Mutating a minibinder against a carrier domain-containing protein

The target is a carrier domain-containing protein, or possibly one domain of it, with this sequence: MTAPLPDALDDLVLRHVAAALGIAPADVDPTGDLAGLGLGSVQVLALLGDLEDALGVDLDPEAVVDNPTPRALAEHLRSVVDVPGTAA

The starting binder has this sequence: SPPFLTAPERKRALYRLLAAFPQFQKKRRRNGGRVSEEELRELKEELRRYARMAGEAIDWEDLERLAESAPEPLREVLEEVIREVRGEQ

A model of the two together, with the target as the first chain:
Amino acid sequence: MTAPLPDALDDLVLRHVAAALGIAPADVDPTGDLAGLGLGSVQVLALLGDLEDALGVDLDPEAVVDNPTPRALAEHLRSVVDVPGTAA
Amino acid sequence: SPPFLTAPERKRALYRLLAAFPQFQKKRRRNGGRVSEEELRELKEELRRYARMAGEAIDWEDLERLAESAPEPLREVLEEVIREVRGEQ
């Protein structure tokens, strides 16, 4: 199930990263490492918690090591969650 | 042949250390705010282990600020772990 998922989860991650950095989502490089964008590790964990709350899931905190960019994290979220309303 | 852990392994340990806060808070919410002494002891041991593994990956000032904002009894546990592990460096 990919139709709305890629854009919706990418946008969700970008909004949360942007909020943590205090910048507009359009200014977030989706391929830049979160640490390289200026997020400290506490901020990254807070971001994961916010994503968990938004999606209603539990996320492996180590996932950011293997998925260190907004784009990679969004792809990981797709593998972890089903977007509500996509099941038929 | 150098340090026991690679940089990615230290980073994994750091995220496990930091994740202990939200996981502990979720457990408290599920238990109506109660956490047993045994659970606190287990948390402290877990935090100690991951802090030692994370080593140089830790930003101690950030971790101290996180501890200061944490509710009791978590704040005391975190402060004890920080003192113990940082003092070993």

Every structure and binding effect described here is computed rather than measured.

The first mutant is L14->I/L66->Q. Binder L14, in helix 1, grazes target S41, while L66, in helix 3, has no lasting target contact. Is this mutant predicted to enhance binding? No, it reduces predicted binding, and the starting design remains the parent, the design on which the next mutant is built. The mutant cannot be placed reliably on the target, so contacts cannot show which mutation is responsible.

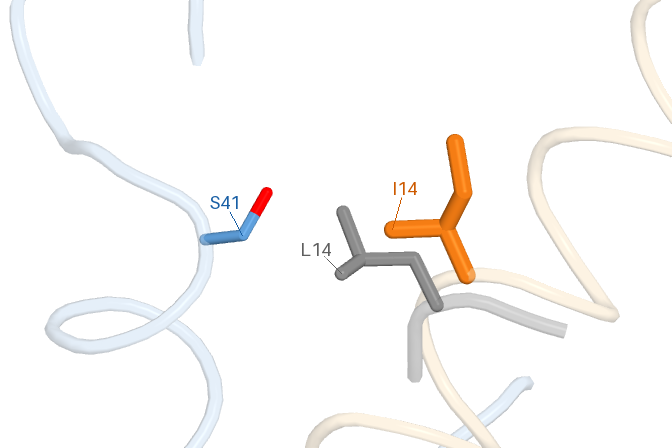
L14->I is shown near target S41, with the old side chain gray, the new one orange and the target blue. Here and below, any dashes link polar atoms that lie close in one sampled model; the description keeps to bonds found in a majority of the models.

In Y15->F/D62->E/L66->F, binder Y15 of helix 1 starts against target S41, V44, L45, P61, V64 and V65. In helix 3, D62 skims target V42 and L66 makes no stable contact. Does the combination favour binding or disfavour it? Neither, the prediction suggests, and the parent stays. F15 retains all of those partners but L45, binder E62 hydrogen-bonds to the backbone of target S41 and V42, and both helix 3 residues rest on V42. These added contacts bring no evident gain here.

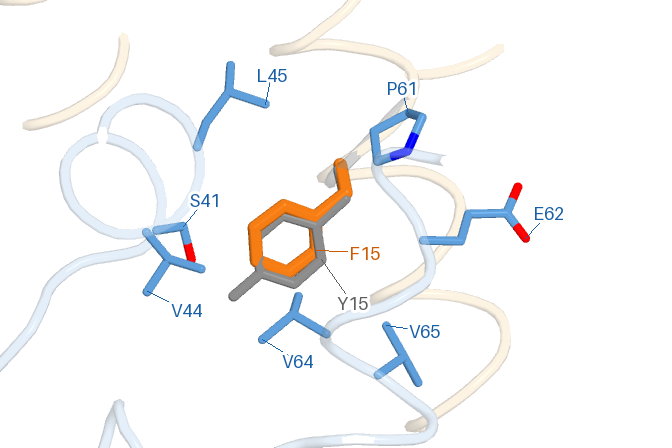
Y15->F is shown among target S41, V44, L45, P61, V64 and V65.

Binder K44, in helix 2, does not engage the target. Does K44->R sort as a stronger binder, a weaker binder or no change? Essentially no change is predicted, and it is not kept. Arginine finds no partner either, as might be expected of a charge-preserving swap outside the interface.

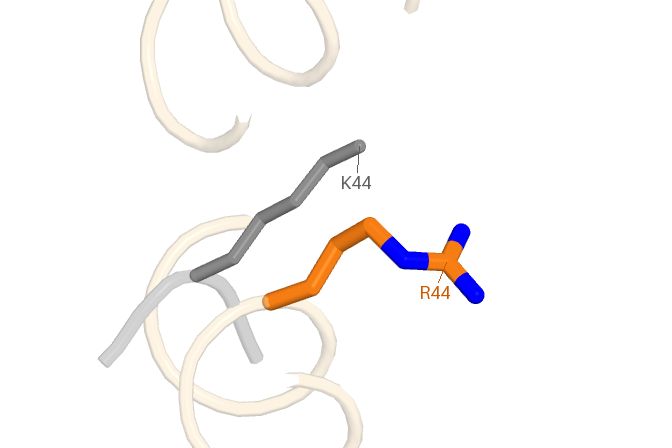
K44->R is shown with no target residue near enough to draw.

D62->P replaces the helix 3 aspartate that skims target V42. Would it be worth keeping? No, modelled binding declines. Proline also only skims V42, and binder Y15 loses target L45. Its rigid ring and missing backbone NH may disturb the helix enough to shift the interface.

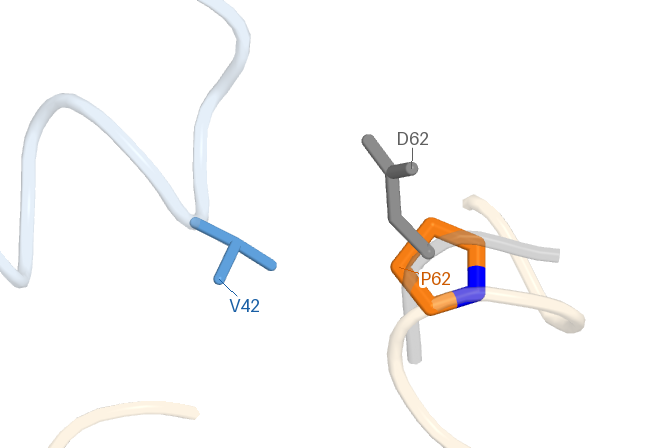
D62->P is shown beside target V42.

P8->T/P22->R replaces two prolines in binder helix 1, where P8 brushes target V65 and P22 has no regular partner. Does the pair enhance binding? Yes, predicted binding improves, and this mutant becomes the parent. T8 still only brushes V65, but R22 lies against target L45, hydrogen-bonds to its backbone and forms a salt bridge with target E52. Binder L66 gains target V42, while Y15 loses L45 and K26 loses its bridge to E52. The arginine's reach may help, as may removing prolines from a helix, but neither mutation is tested alone.

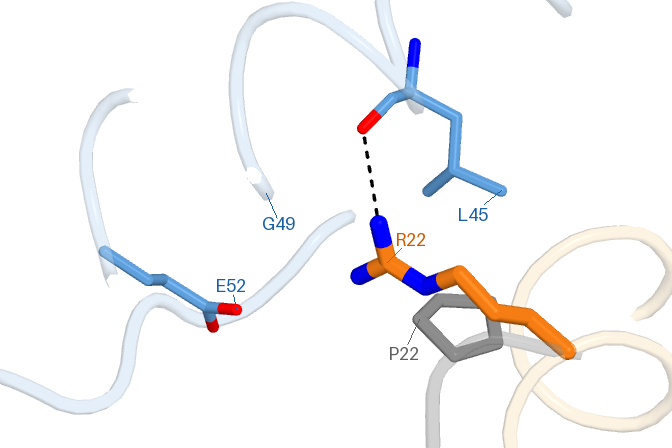
P22->R is shown with target L45, G49 and E52.

Binder Y15 now sits against target S41, V44, P61, V64 and V65. Does Y15->W favour binding or disfavour it? It is predicted to disfavour it. Tryptophan holds only V44, V64 and V65. Binder K11 loses target V65 and L66 loses V42, although K26 regains E52. The larger ring probably fits this patch poorly and displaces its neighbours.

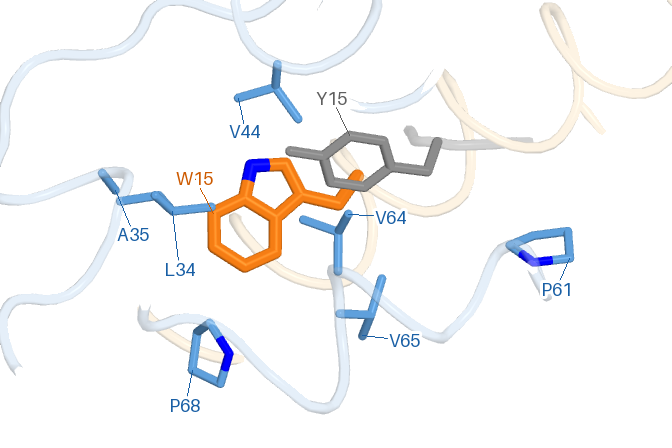
Y15->W is shown with target residues including V44, P61, V64 and V65.

Binder R12, in helix 1, leans on target E62 and V65 and forms salt bridges with target E62 and D66. Is R12->T stronger, weaker or unchanged as a binder? Weaker, by prediction. Threonine scarcely reaches V65, and binder K11, R22 and L66 lose packing, though K26 bridges to target E52 and D58. A short, neutral side chain seems ill suited to spanning this acidic spot.

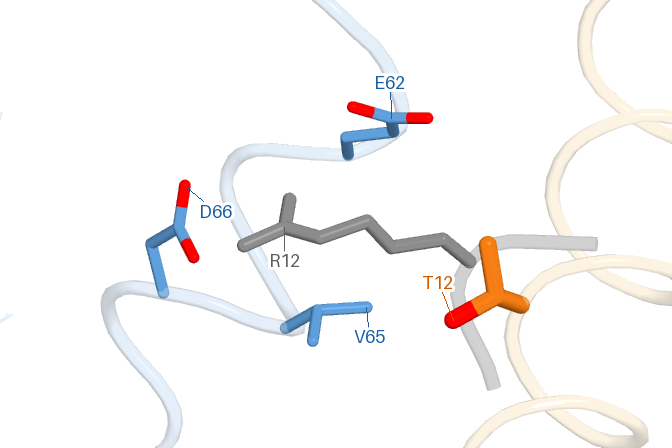
R12->T is shown facing target E62, V65 and D66.

R12->K replaces the same arginine, with its bridges to target E62 and D66. Would it be worth adopting? Yes, computed binding improves, and this is the new parent. Lysine still lies along target E62 and V65 but bridges only to D66. It preserves a positive charge on a long stem, though the contacts do not explain why it outdoes arginine.

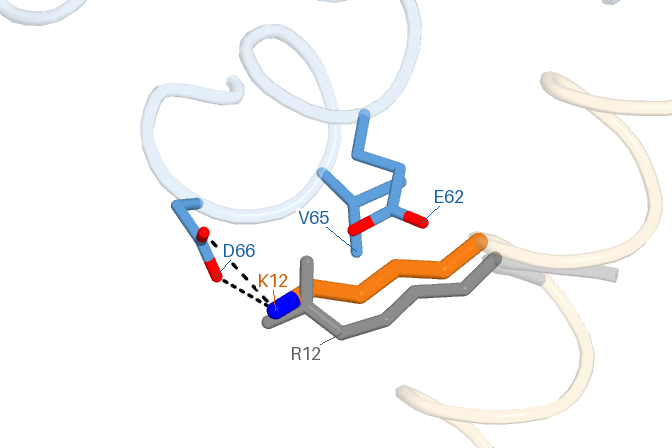
R12->K is shown facing target E62, V65 and D66.

In T8->E/K12->R/E61->D, binder T8 starts out brushing target V65, K12 bridges to target D66, and E61 of helix 3 has no persistent contact. Does this mutant enhance binding? No, predicted binding falls. E8 settles on V65 but brings its negative charge near D66, R12 restores the bridge to target E62, and D61 stays unengaged. Binder Y15 also loses target P61. Charge repulsion and the return to arginine could both contribute.

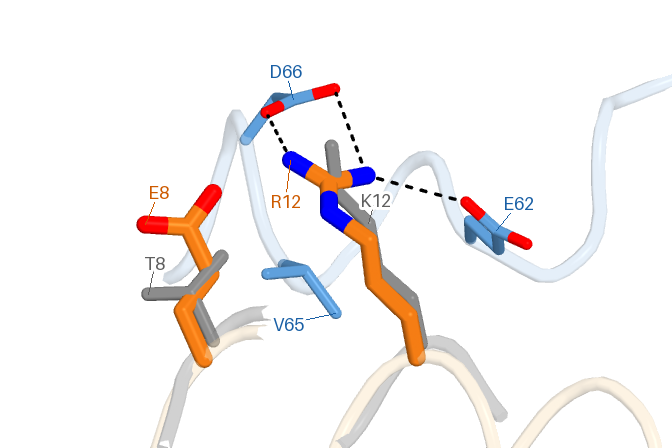
K12->R and T8->E are shown with target E62, V65 and D66.

Consider K12->Y/Y15->S/D62->Y. In this parent, binder K12 bridges to target D66, D62 rests on target V42, and Y15 hydrogen-bonds to target S41 while covering V44, L45, P61, V64 and V65. Is binding favoured or disfavoured? Strongly disfavoured, according to the prediction. No dependable bound arrangement emerges. Losing the ring at 15 and the charge at 12 is a plausible cause, but the three effects cannot be separated.

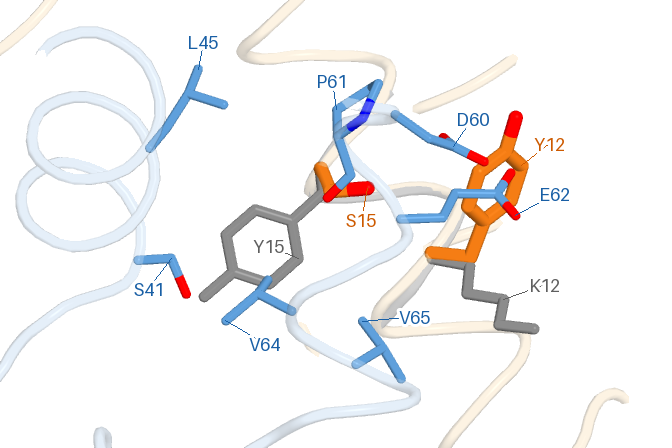
Y15->S and K12->Y are overlaid on the parent's pose near target S41, L45, P61, E62 and V65.

T8->V/L18->F alters binder T8, at the edge of target V65, and L18, which nestles from helix 1 against target S41, V42 and L45. Does it belong under stronger, weaker or no change? It is predicted to be much weaker, and its position on the target is uncertain. Phenylalanine may not fit the leucine's space, although V8 could share the blame.

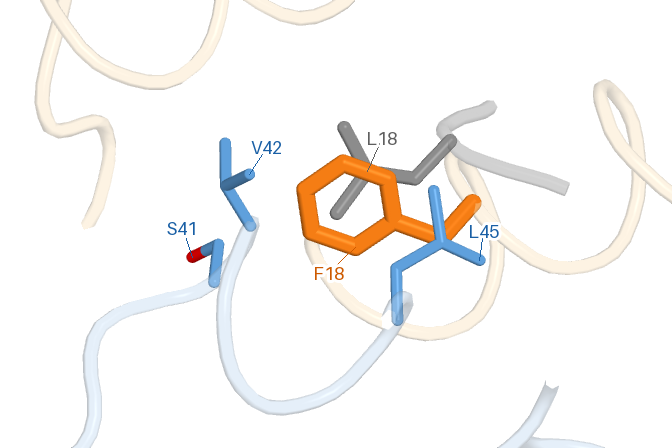
L18->F is shown beside target S41, V42 and L45.

L18->R changes only that leucine, which faces target S41, V42 and L45. Would it be worth keeping? No, predicted binding declines sharply, with no trustworthy complex to inspect. This isolates position 18 as sensitive, probably because a long, charged side chain is a poor match for the target's valine and leucine.

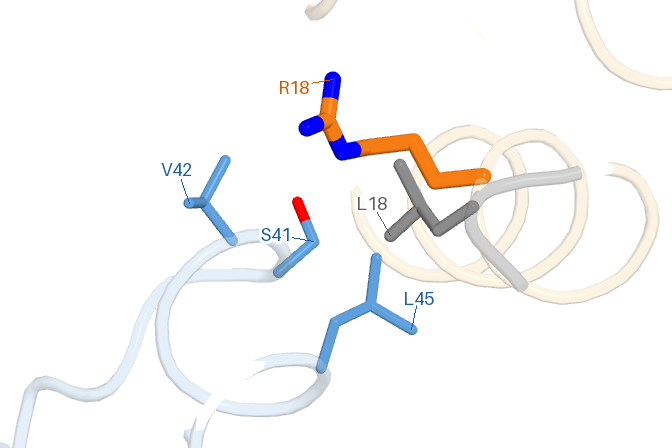
L18->R is shown beside target S41, V42 and L45.

L18->A/R22->E/L66->R changes the same leucine, along with binder R22, now resting only on target L45, and L66, resting on target V42. Does it enhance binding? No, computed binding is greatly reduced, and the binder has no well-defined placement. Alanine may leave a gap, glutamate may repel target E52, and arginine puts charge by a nonpolar surface. Any of these could matter.

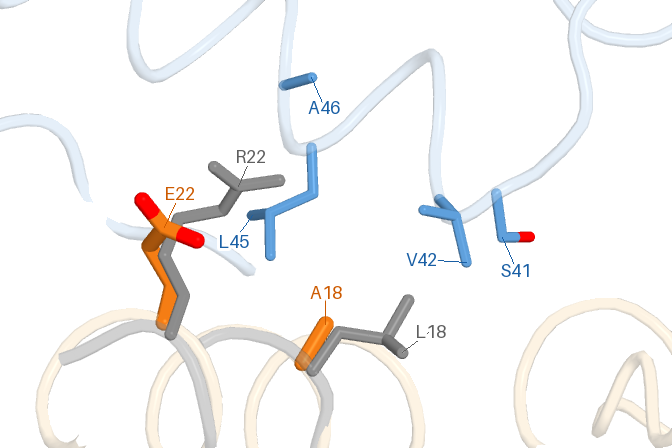
L18->A and R22->E are overlaid on the parent's pose near target S41, V42, L45 and A46.

L18->M/L66->A replaces both binder leucines that meet target V42, with L18 also touching S41 and L45. Does it favour binding or disfavour it? The prediction heavily disfavours it. M18 keeps only L45, and A66 has no stable contact, so neither covers V42. Being nonpolar appears insufficient, and size and shape probably count at one or both positions.

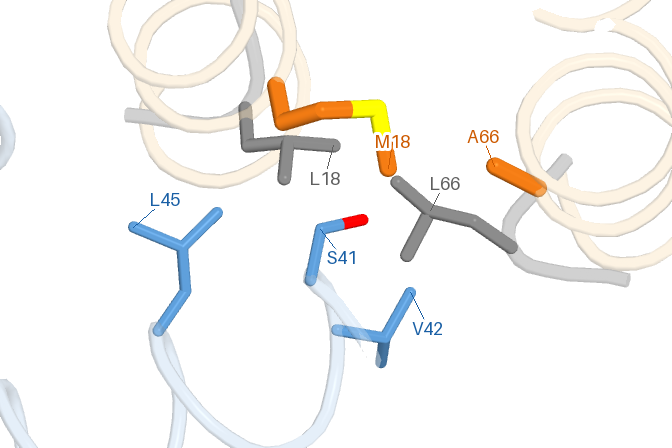
L18->M and L66->A are shown with target S41, V42 and L45.

Binder K12 lies along target E62 and V65 and bridges to D66. Which bin suits K12->H: stronger, weaker or no change? Far weaker, as modelled. Histidine keeps the packing but offers D66 a hydrogen bond in place of the salt bridge, while binder R22 gains a bridge to target E52. Since histidine is mostly neutral, this agrees with the threonine mutant in suggesting a need for positive charge, though the contacts hardly explain so large a drop.

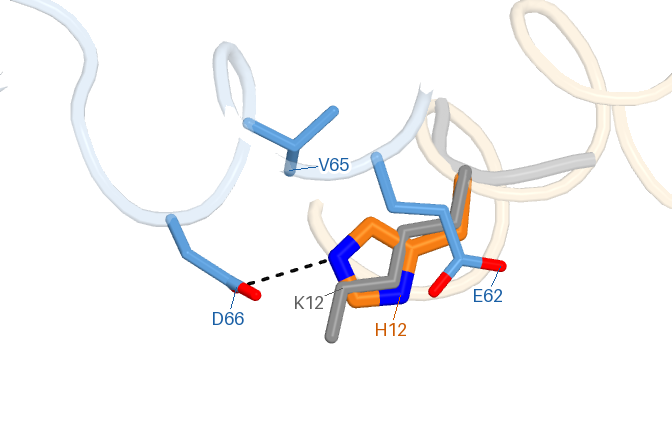
K12->H is shown facing target E62, V65 and D66.

Y15->K replaces the binder ring that hydrogen-bonds to target S41 and covers the patch around V44, P61 and V65. Would it be worth adopting? No, expected binding falls steeply, and no convincing bound structure is found. Lysine presumably cannot supply the broad, nonpolar face that this patch accommodates.

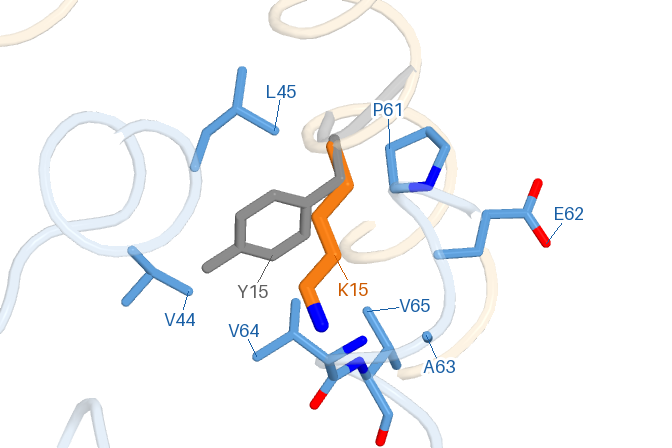
Y15->K is overlaid on the parent's pose near target V44, L45, P61, V64 and V65.

K11->A/R16->K/R22->K lies wholly in binder helix 1. K11 contacts target V65, R16 touches and bridges to target E62, and R22 contacts target L45. Does this mutant enhance binding? No, it lowers predicted binding. A11 and K22 keep their partners, whereas K16 loses the bridge and only grazes E62. That loss is the most visible explanation, though no single mutant confirms it.

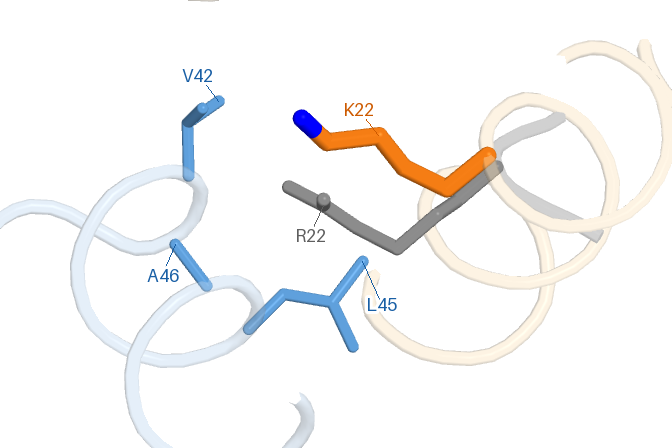
R22->K is shown near target V42, L45 and A46.

Y15->F/D62->E/L66->F now comes up on the parent carrying T8, K12 and R22. Binder Y15 covers its nonpolar patch and hydrogen-bonds to target S41, while D62 and L66 both rest on target V42. Does the combination favour binding or disfavour it here? It favours predicted binding and becomes the parent. F15 gives up the hydrogen bond and L45 but keeps its other packing. Binder E62 fits against target G40, S41 and V42 and hydrogen-bonds to the backbone of the latter two, F66 holds V42, and R16 gains target P61. Glutamate's extra reach may help, but the credit belongs to the set. The same mutations were neutral earlier with similar contacts, so their value seems to depend on the rest of the binder.

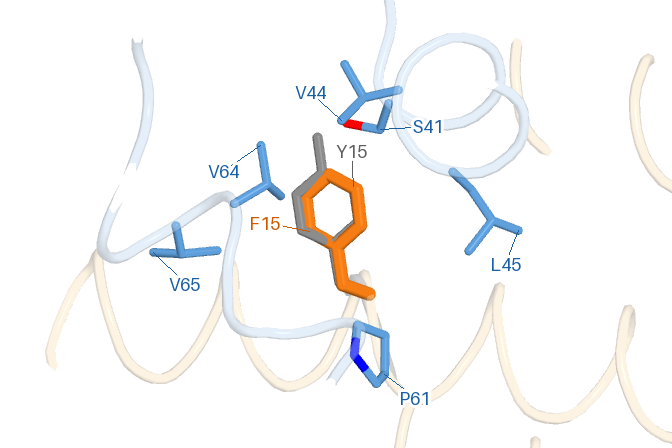
Y15->F is shown among target S41, V44, L45, P61, V64 and V65.

L18->Y/E62->Q changes binder L18, against target S41, V42 and L45, and binder E62, bonded to the backbone of S41 and V42. Is the result stronger, weaker or unchanged? Much weaker, by prediction. Y18 keeps the leucine's partners, but Q62 loses the hydrogen bonds and merely skims V42. Binder K11 loses target V65, and K12 loses target E62 and D66. New contacts from binder F15, Q23 and K26 to target L45, P61 and D58, respectively, do not compensate. The bulky ring may shift helix 1, and neutral glutamine may hold the backbone less well.

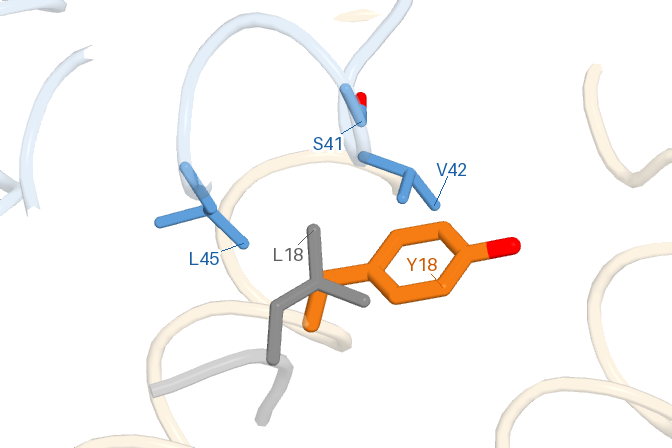
L18->Y is shown beside target S41, V42 and L45.

The best design carries P8->T/R12->K/Y15->F/P22->R/D62->E/L66->F. It has a confidently modelled interface and is predicted to bind far better than the start. Its sequence is: SPPFLTATERKKALFRLLAAFRQFQKKRRRNGGRVSEEELRELKEELRRYARMAGEAIDWEELERFAESAPEPLREVLEEVIREVRGEQ

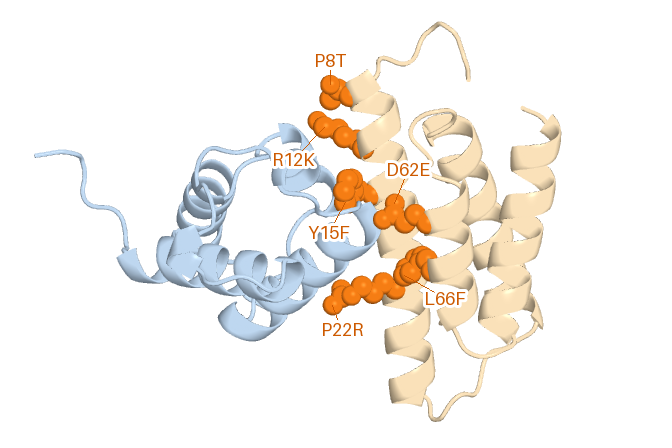
The final complex is shown with the target pale blue, the binder pale orange and the side chains that differ from the start as orange spheres.

The predictions favour a binder whose helix 1 covers the target's nonpolar patch. Binder position 15 suits phenylalanine or tyrosine against target V44, P61, V64 and V65, and position 18 suits leucine against target S41, V42 and L45. Beside these, long, positive side chains are favoured: lysine at 12, ahead of arginine, for target D66, and probably arginine at 16 for target D60 and E62. Binder K11, A19 and R22 add packing on target V65, P61 and L45, respectively, with R22 favoured jointly with T8. From helix 3, glutamate at 62 reaches the backbone of target S41 and V42 and phenylalanine at 66 covers V42, a benefit seen together with F15 and only after the other helix 1 changes.

The predictions argue against tryptophan or lysine at 15, threonine or histidine at 12, and proline at 62. Every mutant that replaces L18 is predicted to bind far worse, although only arginine is tested alone. With less certainty, since they come in combinations, acidic residues at 8 or 22 and small or polar residues at 66 are also best avoided.